Scientist: The target is the SsrA-binding protein from Gammaproteobacteria, and the binder is a nanobody.

Target sequence: MSQTKSSTIALNRRARHEFFIEERFEAGLSLLGWEVKSLRAGKCNLTDAYVLLKNNEAWVIGVHIQPLIAASTHVIADPTRTRKLLLRAREIDRLFGEVKQKGHTCIPLAMYWSGGRAKIEIALVKGKQLHDKRDAEKDRDWKREKARVMRNRG

Starting nanobody sequence: DVQLVESGGGLVQAGGSLGLSCAASGTISRINAMGWYRQAPGKQREMVATSISGGSINYADSAKGRFTISRDNAKNTVYLQMNSLKPEDTAVYYCNYEEYSRFSPQKDYWGQGTQVTVSS

The two are predicted to dock like this:
Amino acid sequence: MSQTKSSTIALNRRARHEFFIEERFEAGLSLLGWEVKSLRAGKCNLTDAYVLLKNNEAWVIGVHIQPLIAASTHVIADPTRTRKLLLRAREIDRLFGEVKQKGHTCIPLAMYWSGGRAKIEIALVKGKQLHDKRDAEKDRDWKREKARVMRNRG
Amino acid sequence: DVQLVESGGGLVQAGGSLGLSCAASGTISRINAMGWYRQAPGKQREMVATSISGGSINYADSAKGRFTISRDNAKNTVYLQMNSLKPEDTAVYYCNYEEYSRFSPQKDYWGQGTQVTVSS
Repeated sequence: MSQTKSSTIALNRRARHEFFIEERFEAGLSLLGWEVKSLRAGKCNLTDAYVLLKNNEAWVIGVHIQPLIAASTHVIADPTRTRKLLLRAREIDRLFGEVKQKGHTCIPLAMYWSGGRAKIEIALVKGKQLHDKRDAEKDRDWKREKARVMRNRG
Repeated sequence: DVQLVESGGGLVQAGGSLGLSCAASGTISRINAMGWYRQAPGKQREMVATSISGGSINYADSAKGRFTISRDNAKNTVYLQMNSLKPEDTAVYYCNYEEYSRFSPQKDYWGQGTQVTVSS
């Protein structure tokens, strides 16, 4: 609960278990009307989400926003559509340098309401068990450890 | 490793059209973005069009309304349809794929490039 504003929408509780958090940023994001309604109902999951840096822009991938049943009657709503993050230019430059050149990863930590708008806290992170480039093997081991930890939390 | 191969370049008259394609070989675990970039002699490489997985298609201002990016995810292939070509579009066109793992940095793959020449 390192970044709680007036109202929390979702937390990535597993992030501090999986990563060392190096630096945090607050970003805006562009949302569709149905997404805003879903976030008001707390229908958001950040667990497997991450931030992509491309073409001097930042995007969040894998944020799950579950449509409300009534909202999706006449609209095809993609719960995991990729969403553009709104950051200052110097923040994007810093993220680019850390992610592309220094090998950090960037993930969302929390989503919350601030000033009537949804905000997302993202962080530069390093994996707690990651120090080489055999990603498929490490990712498989991490998934097994994650499942074991989740079973032990009541 | 991933190898990217562009095709479809060539010489075309101003006002004409070309279709570029780029196929990825090898194993790709997750593609976050596919795109086309170009570099004219003496200029920096610039974005032409990108398609971000589960998200937006973005075009350079110079390409909007004339160029269309599309992708075939089953074949790991990205296309660029270029219409109403101008001499200013003359460049080497490169495809770019971005792969990532949650625990490692984003990795860009670049093709060798294909020459597009637009004569007046």

Structures and binding effects alike are calculated here; none of them has been measured. First mutant: G55Y, R102F and P105N together. In the parent sequence, Gly55 in CDR2 only grazes the target's Thr82. In CDR3, Arg102 forms salt bridges with the target's Glu18 and Asp48, packs against Phe19 and Asp48, and hydrogen-bonds to the backbone of Thr47 and Asp48, while Pro105 rests on Gly103. Could you check whether this gives the target a stronger partner?

Colleague: No, a much weaker one is predicted, so the parent sequence stays. The model finds no reliable placement for the mutant, so there are no new contacts to read. Phenylalanine has no charge to offer Glu18 and Asp48, which may be part of the problem, but three changes came together and none can be singled out.

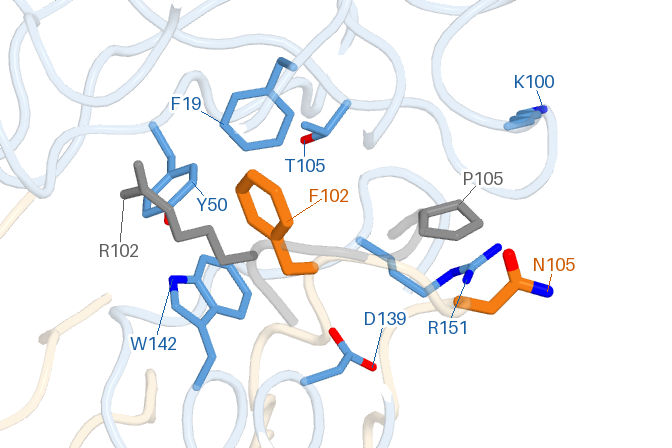
Close-up of R102F and P105N, with the old side chains gray, the new ones orange and target residues including Phe19, Tyr50, Lys100 and Asp139 blue. In every panel, a dashed line is a polar contact in that particular model; the text follows the consensus of the predictions, so the two can differ.

Scientist: Next, a single change in CDR2, I52V. Ile52 packs against the target's Trp59. Would you rate it positive, negative or null for affinity?

Colleague: Negative, most likely. The parent sequence is kept. Again the predicted placement can't be trusted in detail. Valine is just as greasy but smaller, so it probably covers less of Trp59.

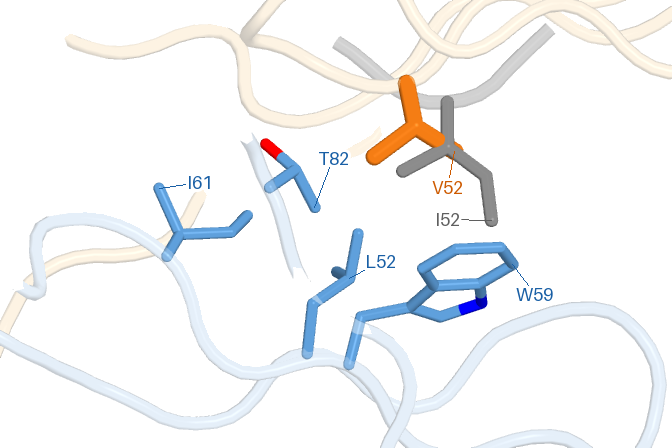
Close-up of I52V beside target residues Leu52, Trp59, Ile61 and Thr82.

Scientist: Now N32H, F103D, S104G and P105T. Asn32, in CDR1, hydrogen-bonds to the target's Tyr50 and packs on Tyr50, Leu52 and Ile61. In CDR3, Phe103 packs on Phe19 and Asp139, Ser104 brushes Thr105, and Pro105 rests on Gly103. Does this mutant weaken or strengthen binding?

Colleague: It weakens it, by a wide margin in the predictions, and nothing is carried forward. No dependable pose comes out. One plausible cost is F103D, which puts a negative charge where the old ring lay against the target's own negative Asp139. The other three changes could matter as well.

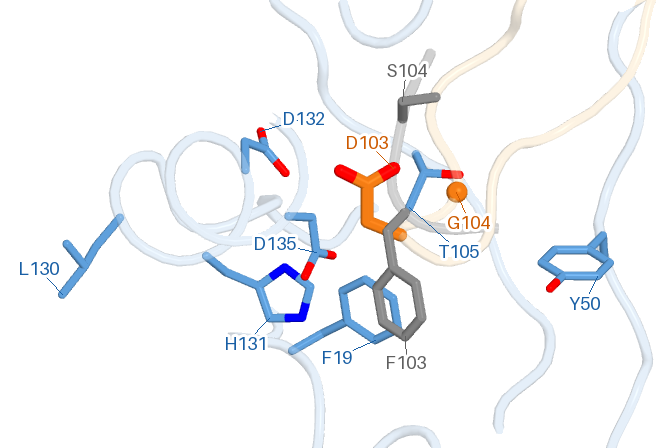
Close-up of F103D and S104G near target residues Phe19, Thr105, Asp132 and Asp135.

Scientist: Then A33V, S53I, N58G and S104E. Ala33 in CDR1 packs on the target's Lys54. In CDR2, the backbone of Ser53 hydrogen-bonds to Thr82, and Asn58 grazes Glu57 and Trp59. Ser104 brushes Thr105. Following these changes, how does the binder compare with the parent sequence?

Colleague: It is predicted to bind worse, so the parent sequence stands. Val33 now packs on Leu52 as well as Lys54, but Ile53 merely grazes Thr82, Gly58 has no lasting contact, and Glu104 does no more than Ser104 did. The binder also shifts. Ile31 gains packing on Tyr50 and Ile61, and Tyr37 a hydrogen bond to Lys54, while Asn32 loses its hydrogen bond to Tyr50 and its packing on Leu52 and Ile61. Perhaps the added greasy contact doesn't repay the polar contacts lost.

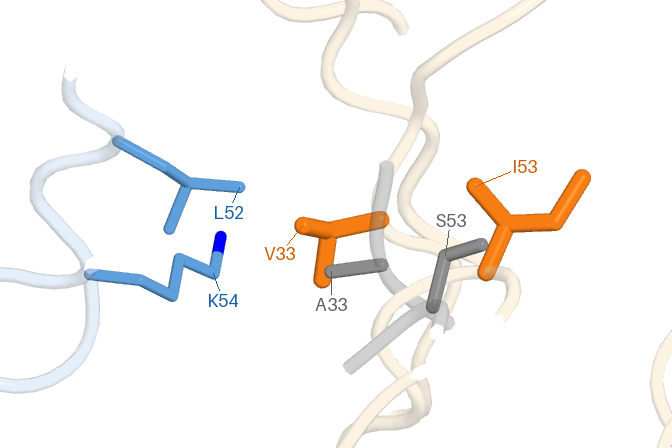
Close-up of A33V and S53I with target residues Leu52 and Lys54.

Scientist: E98R alone. Glu98, in CDR3, packs on the target's Leu52 and forms salt bridges with Lys54 and Lys100. What is the expected outcome relative to the parent sequence?

Colleague: Likely impaired, and severely. The change is dropped. The model can't place this mutant with confidence, but the chemistry is plain: arginine would bring a positive charge to two positive lysines, so attraction probably turns into repulsion.

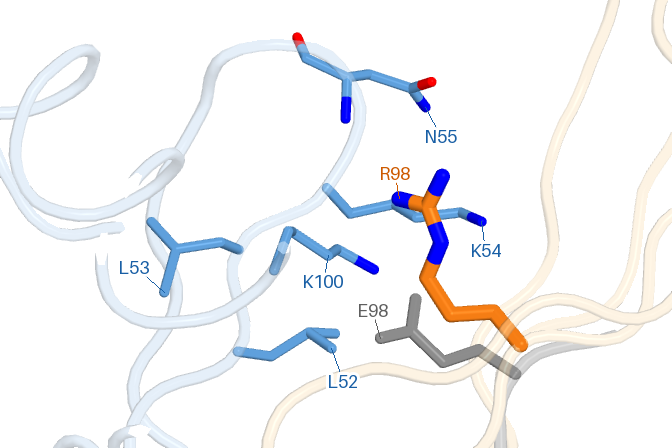
Close-up of E98R, the mutant laid onto the earlier design's pose, near target residues Leu52, Lys54 and Lys100.

Scientist: Back to CDR1 with N32Q. Asn32 still has its hydrogen bond to Tyr50 and its packing on Tyr50, Leu52 and Ile61. Is the mutant a stronger partner for the target?

Colleague: No, a weaker one, by prediction, and Asn32 stays. Gln32 keeps no steady contact with the target. The pose shifts too: Arg102 no longer packs on Phe19, and Asp108 loses its salt bridge with Lys54. Both side chains end in the same amide, so the contacts show what is lost but not why.

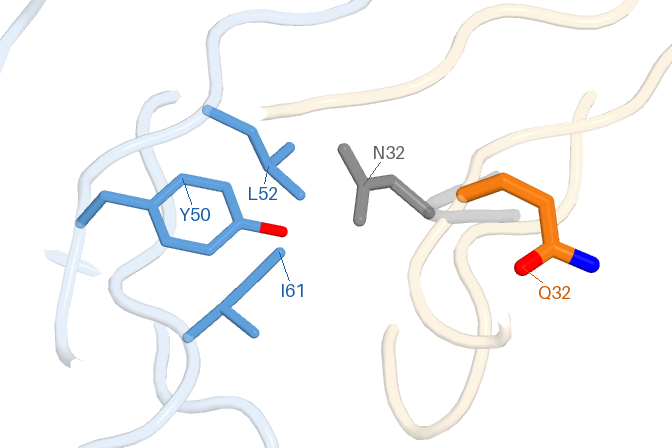
Close-up of N32Q with target residues Tyr50, Leu52 and Ile61.

Scientist: T50S, S56K, N96W and S101Y. In CDR2, Thr50 hydrogen-bonds to the target's Asn55 and Ser56 packs on Trp59. In CDR3, Asn96 hydrogen-bonds to Lys54 and Ser101 brushes Asp135. Positive, negative or null for affinity?

Colleague: Negative, most likely, and strongly so. The parent sequence remains, and the mutant has no trustworthy pose. N96W may hurt, since it swaps a small polar partner of Lys54 for a bulky aromatic one, but the four changes can't be separated.

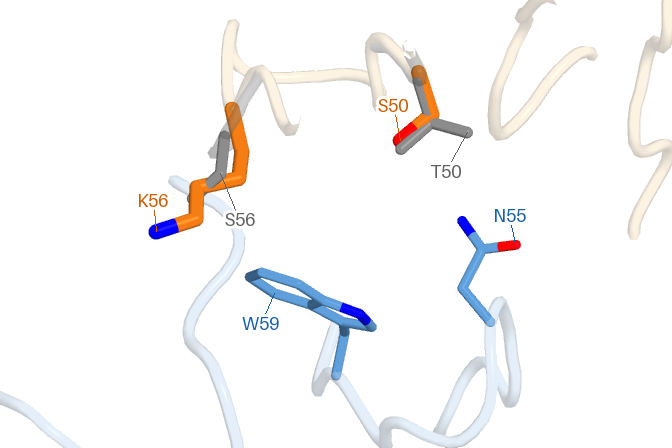
Close-up of S56K and T50S, the mutant laid onto the earlier design's pose, with target residues Asn55 and Trp59.

Scientist: Three CDR3 changes: E98D, Y100F and F103Y. Glu98 bridges Lys54 and Lys100 and packs on Leu52, Tyr100 packs on the target's Tyr50, and Phe103 packs on Phe19 and Asp139. Does this weaken or strengthen binding?

Colleague: It strengthens it, according to the predictions, and all three changes enter the parent sequence. Asp98 keeps the salt bridge with Lys54 and packs on it, but lets go of Lys100 and Leu52. Phe100 still packs on Tyr50. Tyr103 moves to Glu18, with packing and a hydrogen bond, and the backbone of Ser104 now hydrogen-bonds to Thr105. Some packing disappears: Ser56 on Trp59, Arg102 on Asp48 and Gln106 on Val99. Tyrosine's hydroxyl, which phenylalanine lacks, may help at Glu18, though the gain belongs to the set.

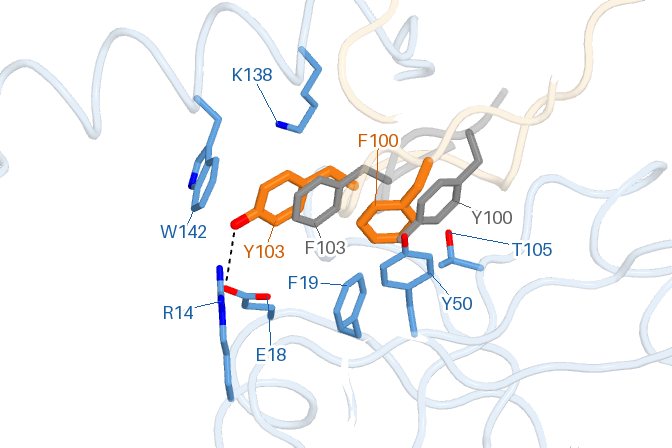
Close-up of F103Y and Y100F near target residues Glu18, Phe19, Tyr50 and Lys138.

Scientist: On that new parent sequence, G54D, S101G and Y103F. Gly54, in CDR2, pairs backbone to backbone with the target's Thr82, Ser101 has no steady contact, and Tyr103 holds Glu18. How does the mutant compare?

Colleague: It is expected to bind worse, so none of it is kept. Asp54 packs on Arg81 and Thr82, and its side chain hydrogen-bonds to the backbone of Thr82. Gly101 grazes Thr105 and Asp139. Phe103 packs broadly, on Glu18, Phe19, Lys138 and Asp139. Ala33 packs on Lys54 and Tyr37 hydrogen-bonds to it, but Ser53 loses its backbone bond to Thr82 and Arg102 its packing on Phe19. Without the hydroxyl, Phe103 can't hydrogen-bond to Glu18, a possible part of the cost.

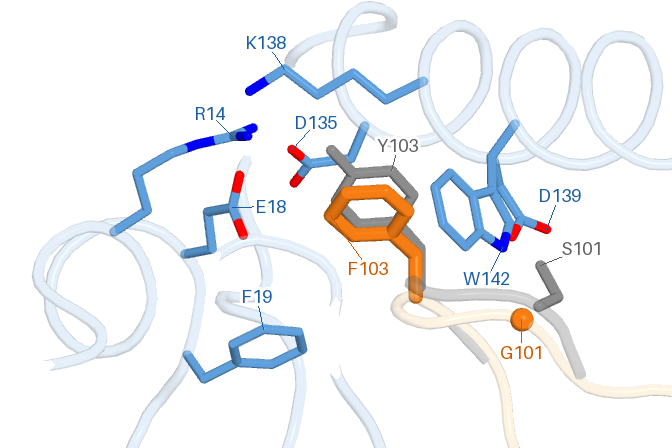
Close-up of Y103F and S101G near target residues Glu18, Phe19, Lys138 and Asp139.

Scientist: G55S, D98E, F100Y and Y103F, which puts back the three older CDR3 residues and adds a CDR2 change. Gly55 grazes Thr82, Asp98 bridges Lys54, Phe100 packs on Tyr50, and Tyr103 holds Glu18. What outcome is expected?

Colleague: Likely impaired relative to the parent sequence, which is retained. Ser55 only brushes Asp78 and Thr82. Glu98 bridges both Lys54 and Lys100, Tyr100 packs on Tyr50 and Leu52, and Phe103 packs on Glu18 and Phe19. As the pose shifts, Ile31 and Arg102 gain packing on Tyr50, and Arg102 also on Asp48, but Asn32 loses its contacts with Tyr50 and Ser53 its backbone bond to Thr82. The loss of those polar contacts may outweigh the second salt bridge.

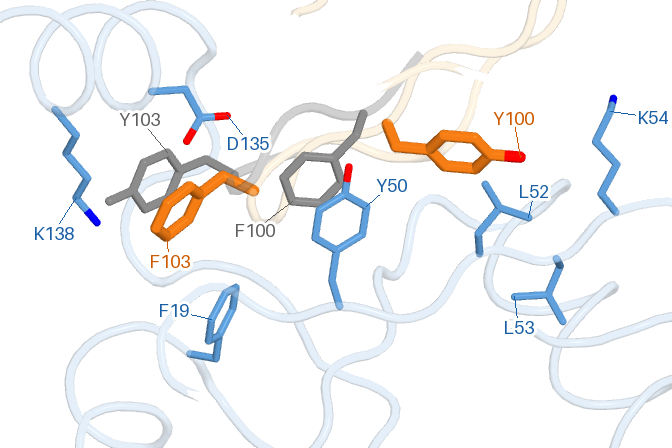
Close-up of Y103F and F100Y near target residues Phe19, Tyr50, Leu52 and Lys54.

Scientist: S53R, S104N, P105R and K107R. The backbones of Ser53 and Ser104 hydrogen-bond to the target's Thr82 and Thr105 respectively, Pro105 rests on Gly103, and Lys107, late in CDR3, has no steady contact. Is this a stronger partner?

Colleague: Yes, a stronger one is predicted, and all four changes join the parent sequence. Arg53 keeps the backbone bond to Thr82 and adds a hydrogen bond to Tyr50. Asn104 only grazes Thr105, Arg105 still rests on Gly103, and Arg107 has no steady contact in this pose. The binder shifts, and Tyr103 lets go of Glu18. Arginine's long polar side chain at 53 offers the clearest new contact, but the credit can't be divided.

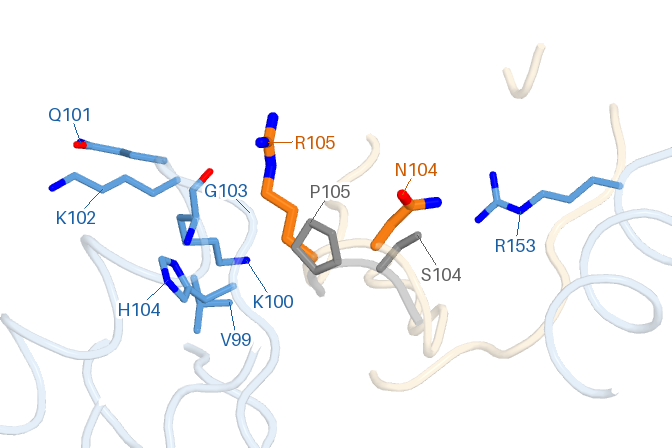
Close-up of P105R and S104N near target residues Val99, Lys100, Gly103 and His104.

Scientist: G54T, Y103F and R105P. Gly54 has its backbone pairing with Thr82, Tyr103 now lacks a steady contact, and Arg105 rests on Gly103. How would you rate this for affinity?

Colleague: Negative, most likely, and by a large margin, so the parent sequence is unchanged. Thr54 hydrogen-bonds to Thr82 and, through its side chain, to the backbone of Thr80. Phe103 packs on Glu18 and Phe19, Pro105 still rests on Gly103, and Arg102 regains a salt bridge with Asp48. The pose shifts and Thr50 loses its hydrogen bond to Asn55. These contacts don't account for so large a drop.

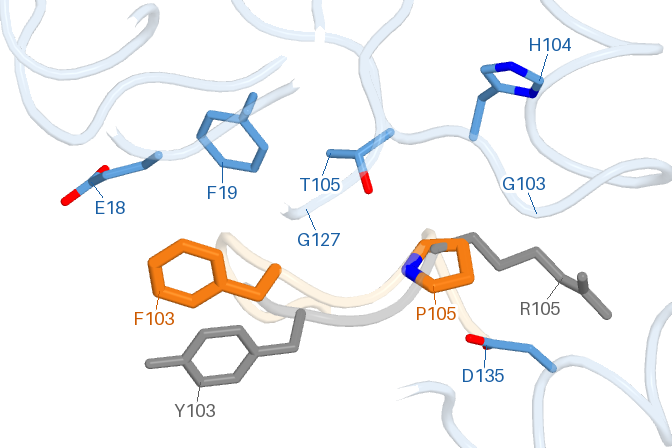
Close-up of Y103F and R105P, the old binder laid onto the new pose, near target residues Glu18, Phe19, Gly103 and Thr105.

Scientist: N32R alone. Asn32 hydrogen-bonds to Tyr50 and packs on Tyr50, Leu52 and Ile61. Weaker or stronger?

Colleague: Stronger, in the predictions, and Arg32 is carried forward. It keeps the hydrogen bond to Tyr50 and the packing on Tyr50 and Ile61, though not on Leu52. The pose shifts a little in kind, with Gln106 now packing on Leu53. Arginine is long but also charged, and seems able to hold Tyr50 where the neutral Gln32 did not, so length alone isn't what decides this position.

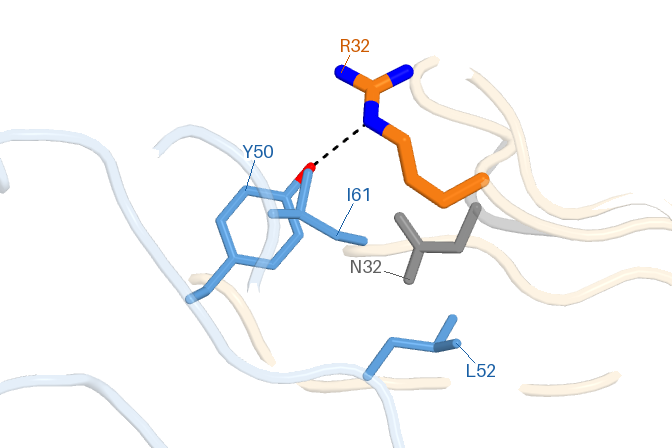
Close-up of N32R, the old binder laid onto the new pose, with target residues Tyr50, Leu52 and Ile61.

Scientist: T50Q, G55Y and Y103K. Thr50 hydrogen-bonds to Asn55, Gly55 grazes Thr82, and Tyr103 grazes Phe19, Thr105 and Asp135. Following these, how does the binder compare?

Colleague: Far worse, by prediction, and the changes are discarded. The binder takes up a different pose. Gln50 only grazes Leu52, Lys54 and Thr82, and Lys103 grazes Thr105 and Asp135. Tyr55 does pack on Ile61, Gly62 and Thr80, but a bulky ring in place of glycine may be what forces the move. The set doesn't prove it.

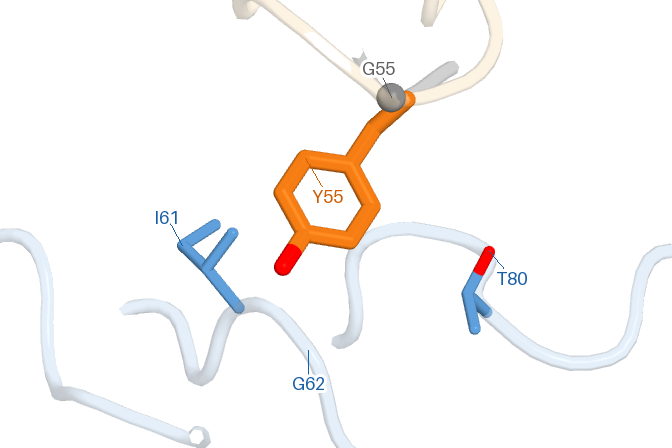
Close-up of G55Y, the old binder laid onto the new pose, with target residues Ile61, Gly62 and Thr80.

Scientist: R107A alone. In the current parent sequence's pose, Arg107 forms a salt bridge with the target's Asp139. What is the expected outcome?

Colleague: Likely impaired, and heavily. Arg107 stays. The mutant has no reliable pose, but alanine has no charge with which to answer Asp139, so losing that salt bridge is the likely reason.

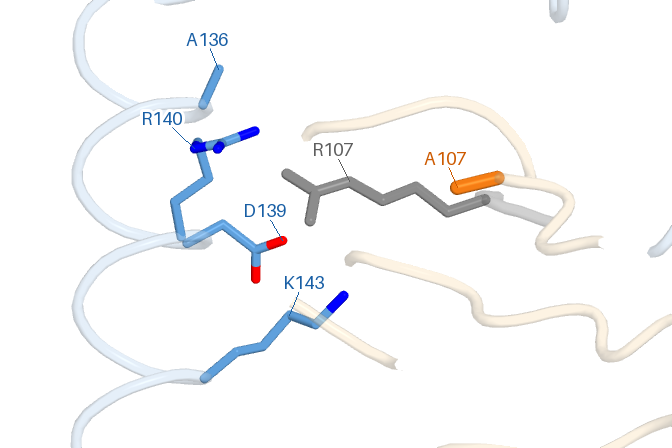
Close-up of R107A, the mutant laid onto the earlier design's pose, near target residues Ala136, Asp139, Arg140 and Lys143.

Scientist: Which sequence stands as the best, and what does this target want from a binder?

Colleague: The best is the parent sequence with Arg32 in place. Against the start it carries N32R, S53R, E98D, Y100F, F103Y, S104N, P105R and K107R, and it is predicted to bind far better.

Final nanobody sequence: DVQLVESGGGLVQAGGSLGLSCAASGTISRIRAMGWYRQAPGKQREMVATSIRGGSINYADSAKGRFTISRDNAKNTVYLQMNSLKPEDTAVYYCNYDEFSRYNRQRDYWGQGTQVTVSS

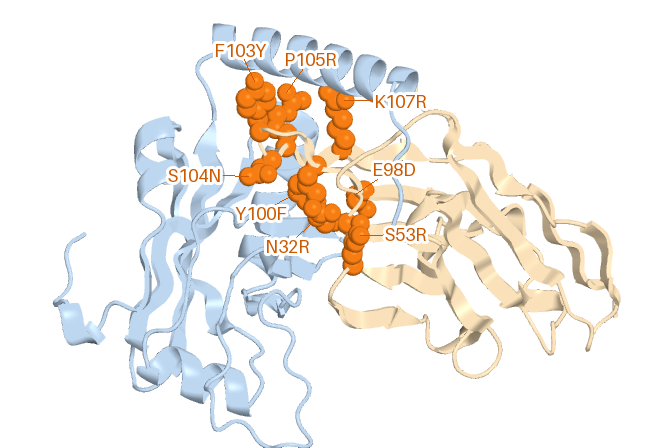
The whole final complex, target pale blue and binder pale orange, with the side chains that differ from the start as orange spheres.

Colleague: The predictions favor matching charge first. Position 98 wants an acid facing Lys54; arginine there fails badly on its own. Position 107 wants arginine for Asp139, and alanine fails just as clearly. Position 32 wants a side chain that holds Tyr50: arginine is favored over asparagine, and glutamine falls short. Position 52 wants the fuller greasy bulk of isoleucine, which packs on Leu52, Trp59 and Thr82 in the final model.

Other lessons are less certain, because the changes came in groups. Arg53 arrived in a favorable set. Gly54 pairs with Thr82 through its backbone, and every set that replaced it, or Gly55, did worse. Thr50 and Asn96 are worth keeping for their hydrogen bonds to Asn55 and Lys54. An aromatic residue at 100 suits Tyr50. At 103, tyrosine came in with a favorable set and all the sets that replaced it did worse, yet it has no major contact in the final model, so its role is unclear.

What to avoid is positive charge facing Lys54 and Lys100, the loss of the positive charge facing Asp139, and, more tentatively, bulk at the CDR2 glycines.